# Fitting a minibinder to a Thermofilum Mrr domain protein

How can one small protein satisfy a surface where greasy side chains lie among charges and exposed backbone? It must cover the hydrophobic parts without stranding polar groups that give up their water. That is the problem posed by this site on a type IV restriction endonuclease Mrr domain-containing protein from Thermofilum.

Target sequence: MKKLQDFASEEEAYKYVSHVLSEKGYKVKRIMSGKGKQSPDADIELEKNNEKIAIEVKYFKDAPKFYLGLDEALALLLHGYDKVYLLHVLDTALSDKCENHVSKALAIINLTPIGYMFMIGRGDPKILREALRNPLKMDPHLHESHSQSIH

Starting binder, 90 residues: SEEAVREIADLTEELADNPETADEATVRRRIRLMLMATEEELKRAARRVRAIAEAKGMPVEELLGKVKRVFRSHGFGSDGIVDLLNSYAQ

The structures and binding effects that follow, however plausible, are computed predictions and have not been measured.

At the start, the binder's second helix lays R28, I31, R32, L35 and M36 against a target patch that includes S95, D96, C98, E99, V102, F118 and I120. Binder G75 and F76, in a loop, meet target S103. Each round mutates the best design so far, called the reference, and is judged against it. Mutations always belong to the binder.

## Round 1: L35Y/A37Q/L42V

Binder L35 packs against target C98, E99, V102 and F118. Its backbone and that of loop residue A37 hydrogen-bond to target K126, on which L42 rests from the third helix. What is the predicted verdict on L35Y/A37Q/L42V?

Prediction: Unfavorable, with much weaker binding. No reliable pose emerges. Tyrosine may be too bulky and polar for the leucine's place, but any of these mutations could be responsible.

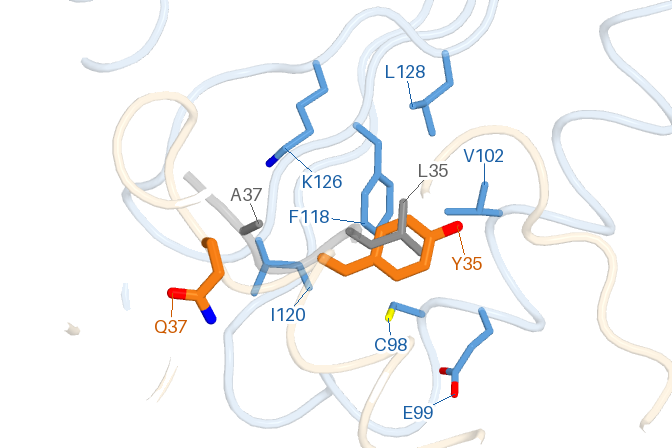
L35Y and A37Q near target C98, E99, V102, F118 and K126, with old side chains gray, new ones orange and target residues blue. Only one of the repeated predictions is pictured each time, with dashes for its possible hydrogen bonds; a bond that most other predictions lack is treated as absent in the text.

## Round 2: L42M

Binder L42 lies against target K126. Is the L42M variant predicted to bind more strongly than the reference?

Prediction: No, about the same. Methionine only grazes K126, suggesting that close packing here matters little. The starting design remains the reference.

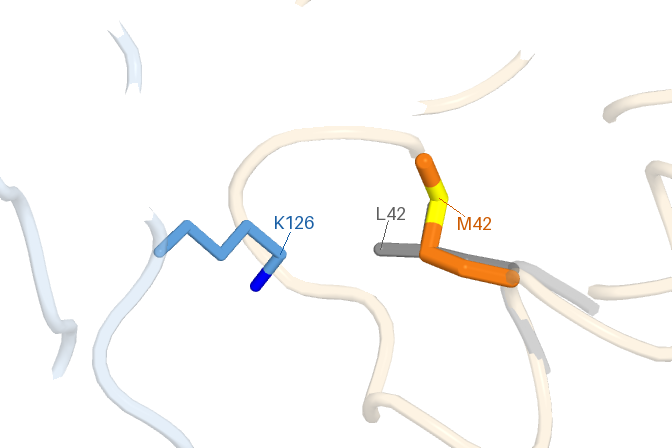
L42M beside target K126.

## Round 3: L35I/S78T

Binder L35 covers the patch around target V102 and F118, while loop residue S78 just brushes target L106. Up, down or flat: modelled binding after L35I/S78T?

Prediction: Far down. The variant cannot be placed with confidence. Both mutations add a branch next to the backbone, which might crowd either position, but their effects cannot be separated.

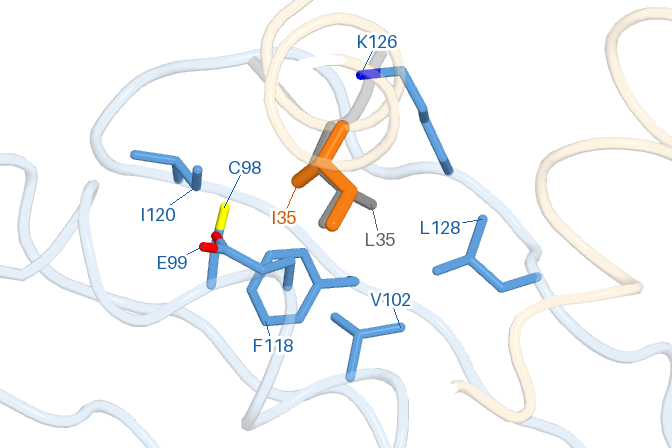
L35I near target C98, E99, V102 and F118.

## Round 4: N18H/M34F/E39K

Binder N18, in a loop, makes no lasting target contact, and M34, in the second helix, grazes target K126. Binder E39 forms a salt bridge with target K24 and a backbone hydrogen bond to D124, whose like charge is close by. How do the predictions judge N18H/M34F/E39K?

Prediction: Favorable, with stronger binding. F34 packs on target K126 and L128, while H18 and K39 have no steady partners. The binder's G77 backbone gains a hydrogen bond to target N110, and S78 gains one to the L128 backbone. An aromatic ring lying across leucine and lysine carbons is a plausible source of the gain, though this round does not isolate it. All three mutations enter the reference.

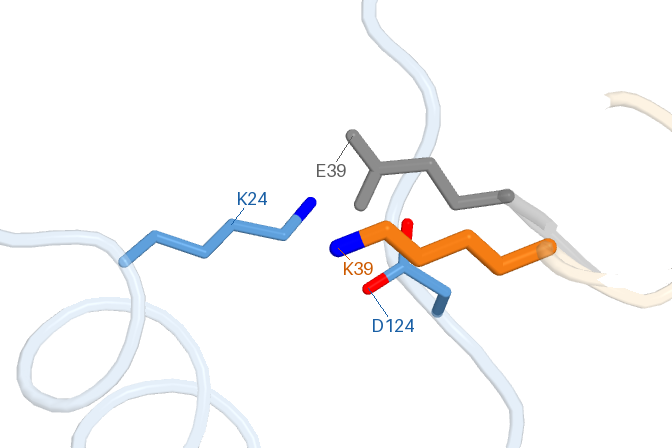
E39K beside target K24 and D124.

## Round 5: A16V

Binder A16 sits in the first helix, without steady target contact. Should A16V bind more strongly than the reference?

Prediction: No, much more weakly, and with no dependable pose. Interface contacts do not explain this. Valine suits helices less well than alanine and may disturb the binder's own fold.

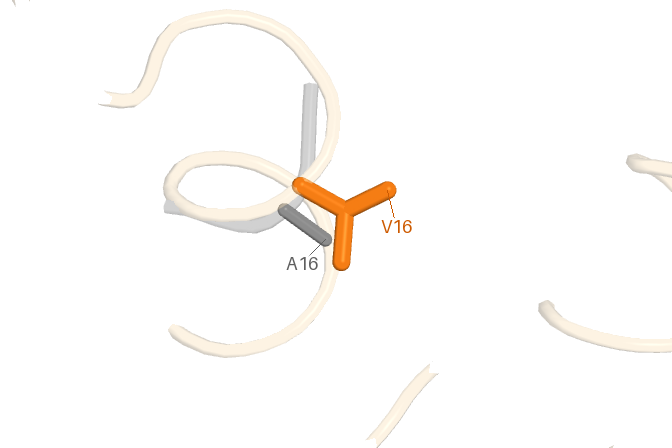
A16V laid onto the earlier pose, with no target residue near enough to draw.

## Round 6: F76L

In the reference, binder F76 packs on target E99 and S103. Does computed binding go up, down or stay flat after F76L?

Prediction: Sharply down. Leucine keeps S103 but gives up E99. Binder L35 also loses its packing on E99, and G77 its bond to N110. The broad ring probably helps seat the whole loop.

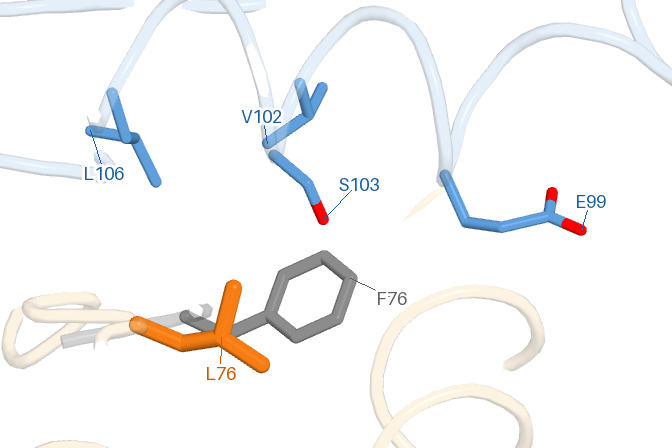
F76L near target E99, V102, S103 and L106.

## Round 7: E24D/S73K

Neither binder E24, in the second helix, nor S73, in the fourth, touches the target consistently. What is the modelled verdict on E24D/S73K?

Prediction: Unfavorable by a wide margin, with the pose left uncertain. The contacts offer no explanation, although aspartate's poorer fit in helices could contribute.

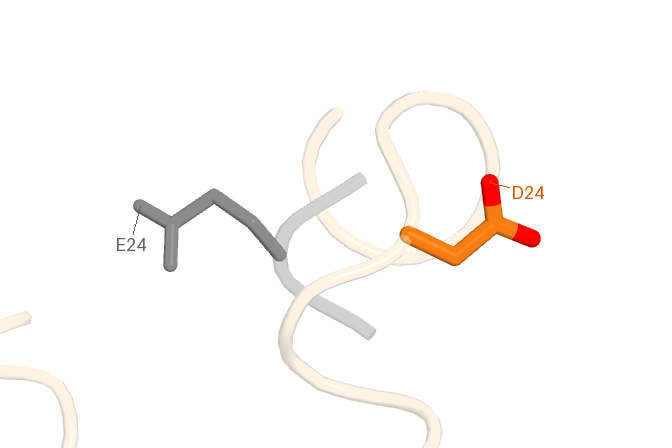
E24D laid onto the earlier pose, with no target residue in range.

## Round 8: F34M

Binder F34 lies across target K126 and L128. Is F34M, which restores the starting residue, expected to be the stronger binder?

Prediction: No, weaker. Methionine merely brushes K126. Also lost are binder R28's hydrogen bond to target N100, F76's packing on E99 and G80's backbone pairing with L128. This isolated reversal supports a contribution from F34 in round 4, perhaps because a rigid ring steadies the neighboring contacts.

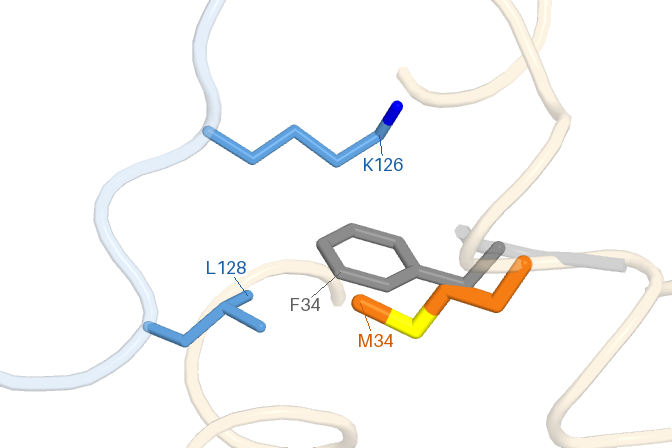
F34M beside target K126 and L128.

## Round 9: D23E/K39E/G77K

Binder D23, in a loop, and K39 lack steady target partners, while the G77 backbone bonds to target N110. Up, down or flat: predicted binding after D23E/K39E/G77K?

Prediction: Far down. No trustworthy pose is found, so contacts cannot show which mutation, or which combination, causes the loss.

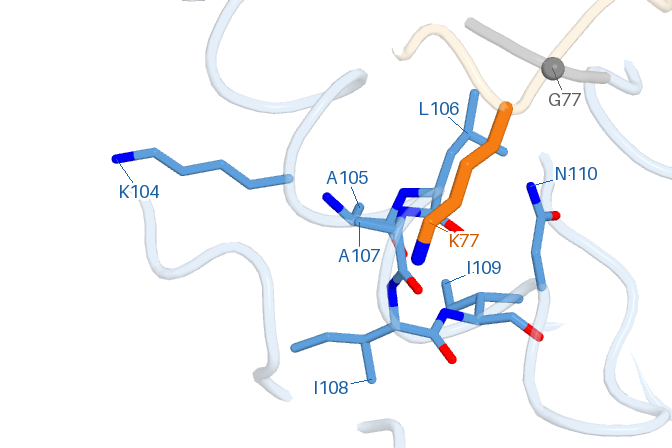
G77K laid onto the earlier pose, near target L106, A107 and N110.

## Round 10: F76Y

Binder F76 rests on target E99 and S103, and this mutation adds a hydroxyl to its ring. What is the computed verdict on F76Y?

Prediction: Unfavorable, with much weaker binding. Tyrosine only skims target E99, N100 and S103. Binder F34 and L35 lose their packing on L128, and G77 its bond to N110. Taken with F76L, this suggests that the position needs both the ring's shape and a nonpolar tip.

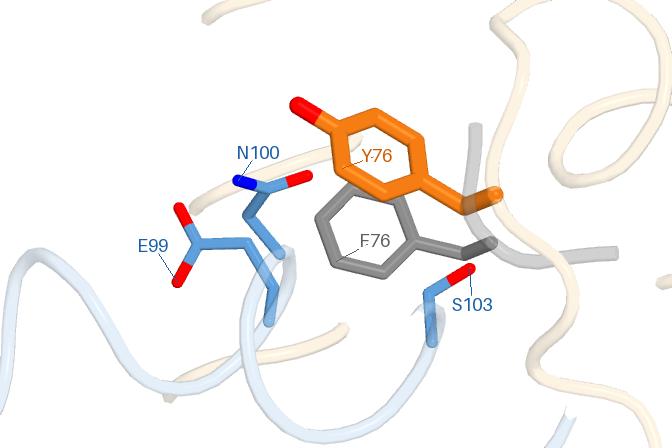
F76Y near target E99, N100 and S103, with the old binder laid onto the new pose.

## Round 11: R28K/F34I/F76Y

Binder R28 packs on target E99 and hydrogen-bonds to N100. F34 covers target K126 and L128, and F76 meets E99 and S103. Is R28K/F34I/F76Y predicted to outdo the reference?

Prediction: No, it is far weaker. K28 keeps E99 but not N100, I34 scarcely reaches K126, and Y76 packs only on S103. The backbone bonds from binder G77 and G80 disappear. F76Y is costly alone, so the other mutations' share is unknown.

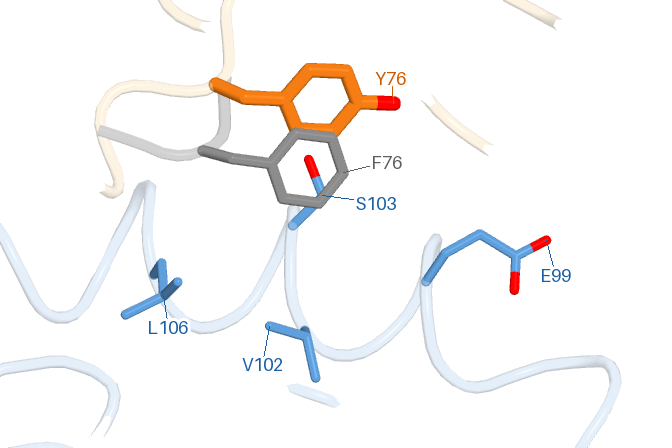
F76Y near target E99, V102, S103 and L106.

## Round 12: S78A

Binder S78 packs on target L106 and hydrogen-bonds to the L128 backbone. Which way does modelled binding move after S78A?

Prediction: Steeply down. Alanine lacks the hydroxyl for that bond and makes only slight contact with L106. Binder F34 and G80 lose their hold on L128, and G77 on N110. The serine apparently pins the loop to the target strand.

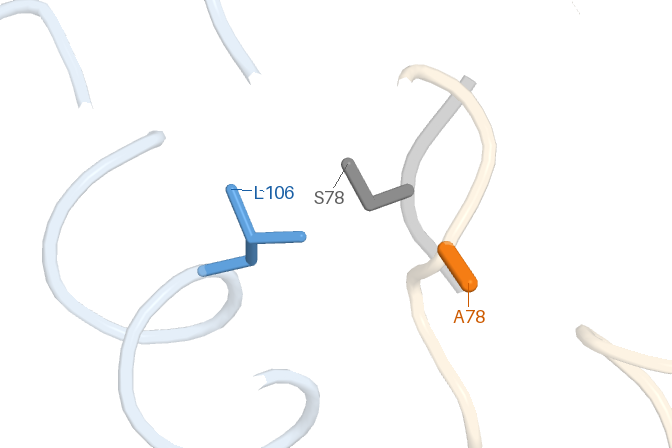
S78A beside target L106, with the old binder laid onto the new pose.

## Round 13: R32K/I81W

Binder R32 packs on target D96, C98 and E99, bonds to the D96 backbone and forms a salt bridge with E99. I81, in the fifth helix, brushes target L106 and L128. What do the predictions make of R32K/I81W?

Prediction: Unfavorable, and greatly so. K32 still packs on D96 and E99 but makes neither polar link, and W81 has no steady contact. Binder L35 and F76 lose E99, and S78 loses L106. Lysine may be unable to match arginine's branched hydrogen bonding, or tryptophan may displace the loop.

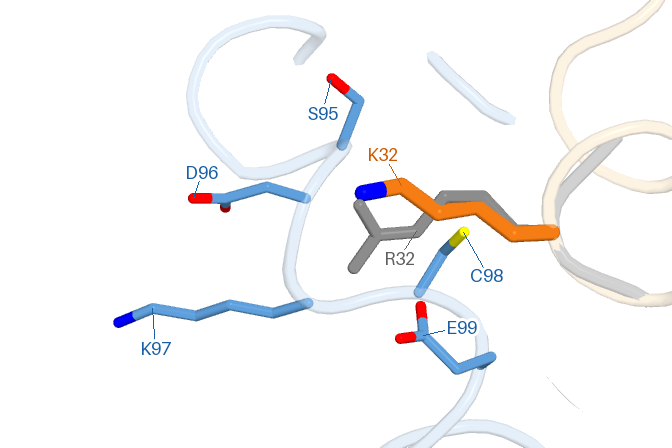
R32K near target D96, C98 and E99.

## Round 14: S78W/I81A

Binder S78 engages target L106 and the L128 backbone, and I81 lightly touches both residues. Is S78W/I81A expected to bind better than the reference?

Prediction: No, far more weakly, without a credible pose. Losing the serine hydroxyl could suffice, as S78A suggests, though tryptophan's bulk or the shortened position 81 may add to the cost.

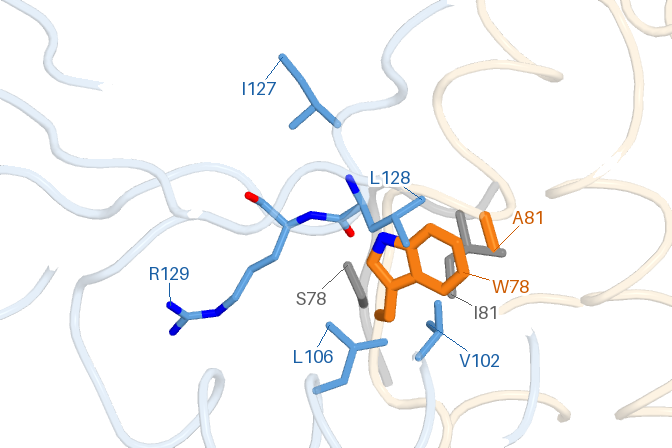
S78W and I81A laid onto the earlier pose, near target V102, L106, I127 and L128.

## Round 15: A4V/K39E

Neither binder A4, in the first helix, nor K39 holds a target contact. Up, down or flat: computed binding after A4V/K39E?

Prediction: Up. E39 recovers its salt bridge with target K24 and its backbone bond to D124, despite the nearby like charge. V4 makes no steady contact. The salt bridge is a plausible cause, but A4V could act through the fold, and round 4 improves while losing that same bridge. Both mutations join the reference.

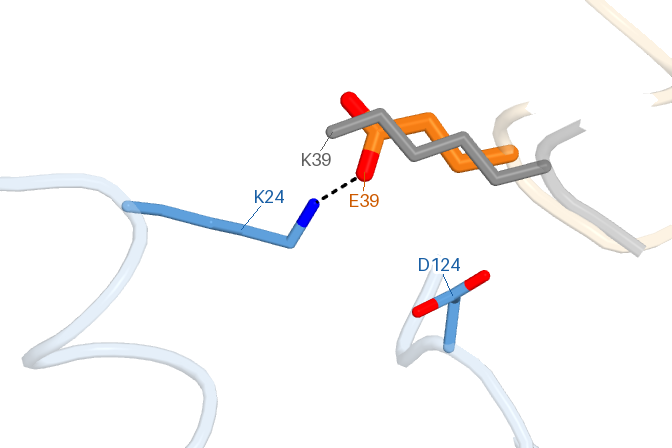
K39E beside target K24 and D124.

## Round 16: G77K

Binder G77 hydrogen-bonds through its backbone to target N110. What is the predicted verdict on G77K?

Prediction: Favorable, with stronger binding. K77 keeps the same bond and adds no contact that explains the gain, though replacing glycine may stiffen the loop. K77 is carried forward. With K39E and G77K both now accommodated, suspicion for round 9 shifts toward D23E, although that variant also lacks A4V.

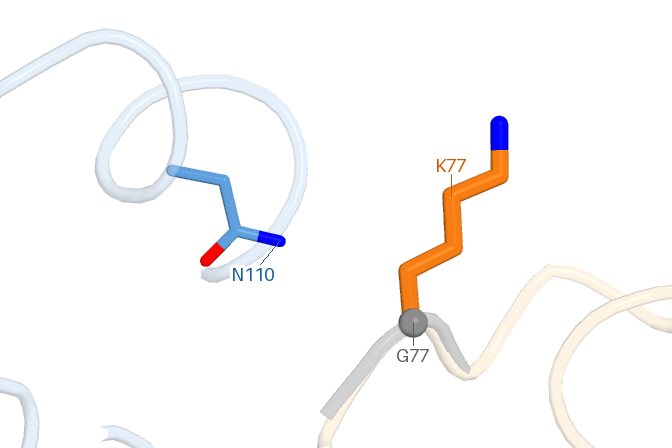
G77K beside target N110.

## Round 17: A37E

Binder A37, just past the second helix, bonds through its backbone to target K126. Is A37E modelled as a stronger binder than the reference?

Prediction: No, much weaker. The binder takes a different pose, in which E37 grazes target Y67. An acid near a lysine might seem attractive, but the original contact uses the backbone, and a longer, charged side chain may not fit there.

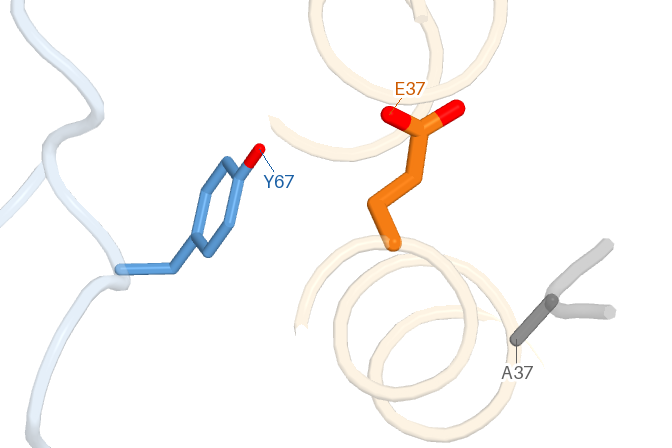
A37E near target Y67, with the old binder laid onto the new pose.

## Round 18: G75K/K77H/D79N

The backbones of binder G75 and K77 bond to target S103 and N110, respectively, and D79 skims L128. Up, down or flat: predicted binding after G75K/K77H/D79N?

Prediction: Far down. K75 only brushes S103, H77 packs on target A107 instead of bonding to N110, and N79 has no steady partner. Binder F34, L35 and S78 lose their contacts with L128. The loop may need glycine's flexibility at 75, but no mutation here is tested alone.

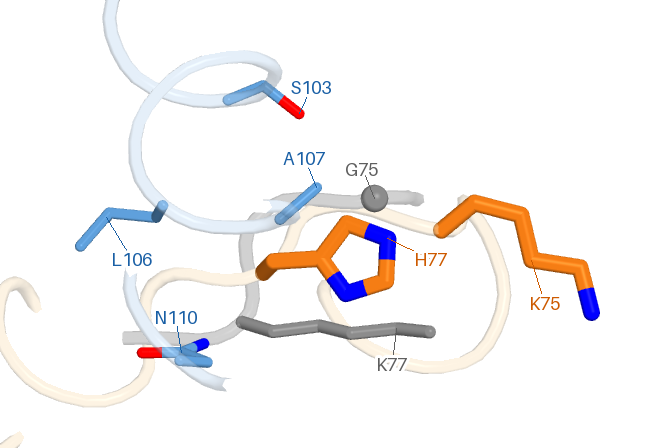
K77H and G75K near target S103, L106, A107 and N110.

## What this target wants

The best design overall comes from round 16 and carries A4V/N18H/M34F/G77K, with E39 restored. Its interface is modelled confidently, and it is predicted to bind far better than the start.

Final binder: SEEVVREIADLTEELADHPETADEATVRRRIRLFLMATEEELKRAARRVRAIAEAKGMPVEELLGKVKRVFRSHGFKSDGIVDLLNSYAQ

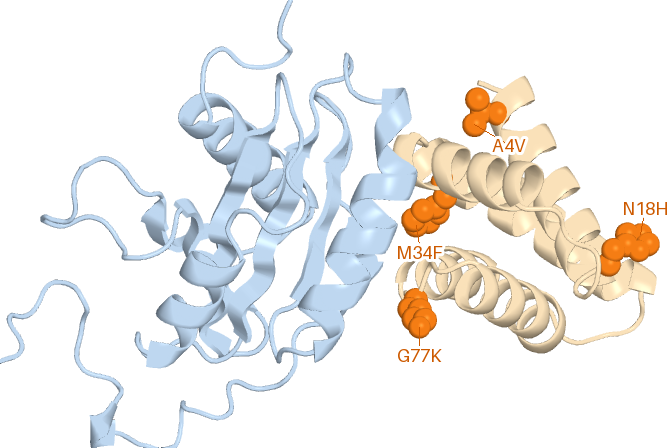
The final complex, with the target pale blue, the binder pale orange and side chains that differ from the start shown as orange spheres.

The predictions favor a second helix with hydrophobic residues flanked by charges. Binder F34 lays a ring on target K126 and L128, L35 covers C98, V102, F118 and L128, and M36 meets S95 and I120. Binder R28 and R32 engage the polar edge at target D96, E99 and N100, while E39 pairs with K24. F34 has direct support, whereas L35, the arginines and E39 change only alongside other mutations, and M36 is untested.

The predictions also favor a closely fitted loop, with phenylalanine at binder position 76, lysine over glycine at 77 and a small hydroxyl-bearing serine at 78. Backbone hydrogen bonds complete the interface, from binder L35 and A37 to target K126, G75 to S103, K77 to N110 and G80 to L128.

They argue against leucine or tyrosine at 76, removing the hydroxyl at 78, giving up the ring at 34 and placing glutamate at 37. Even away from the target, a small change such as A16V can carry a large predicted cost.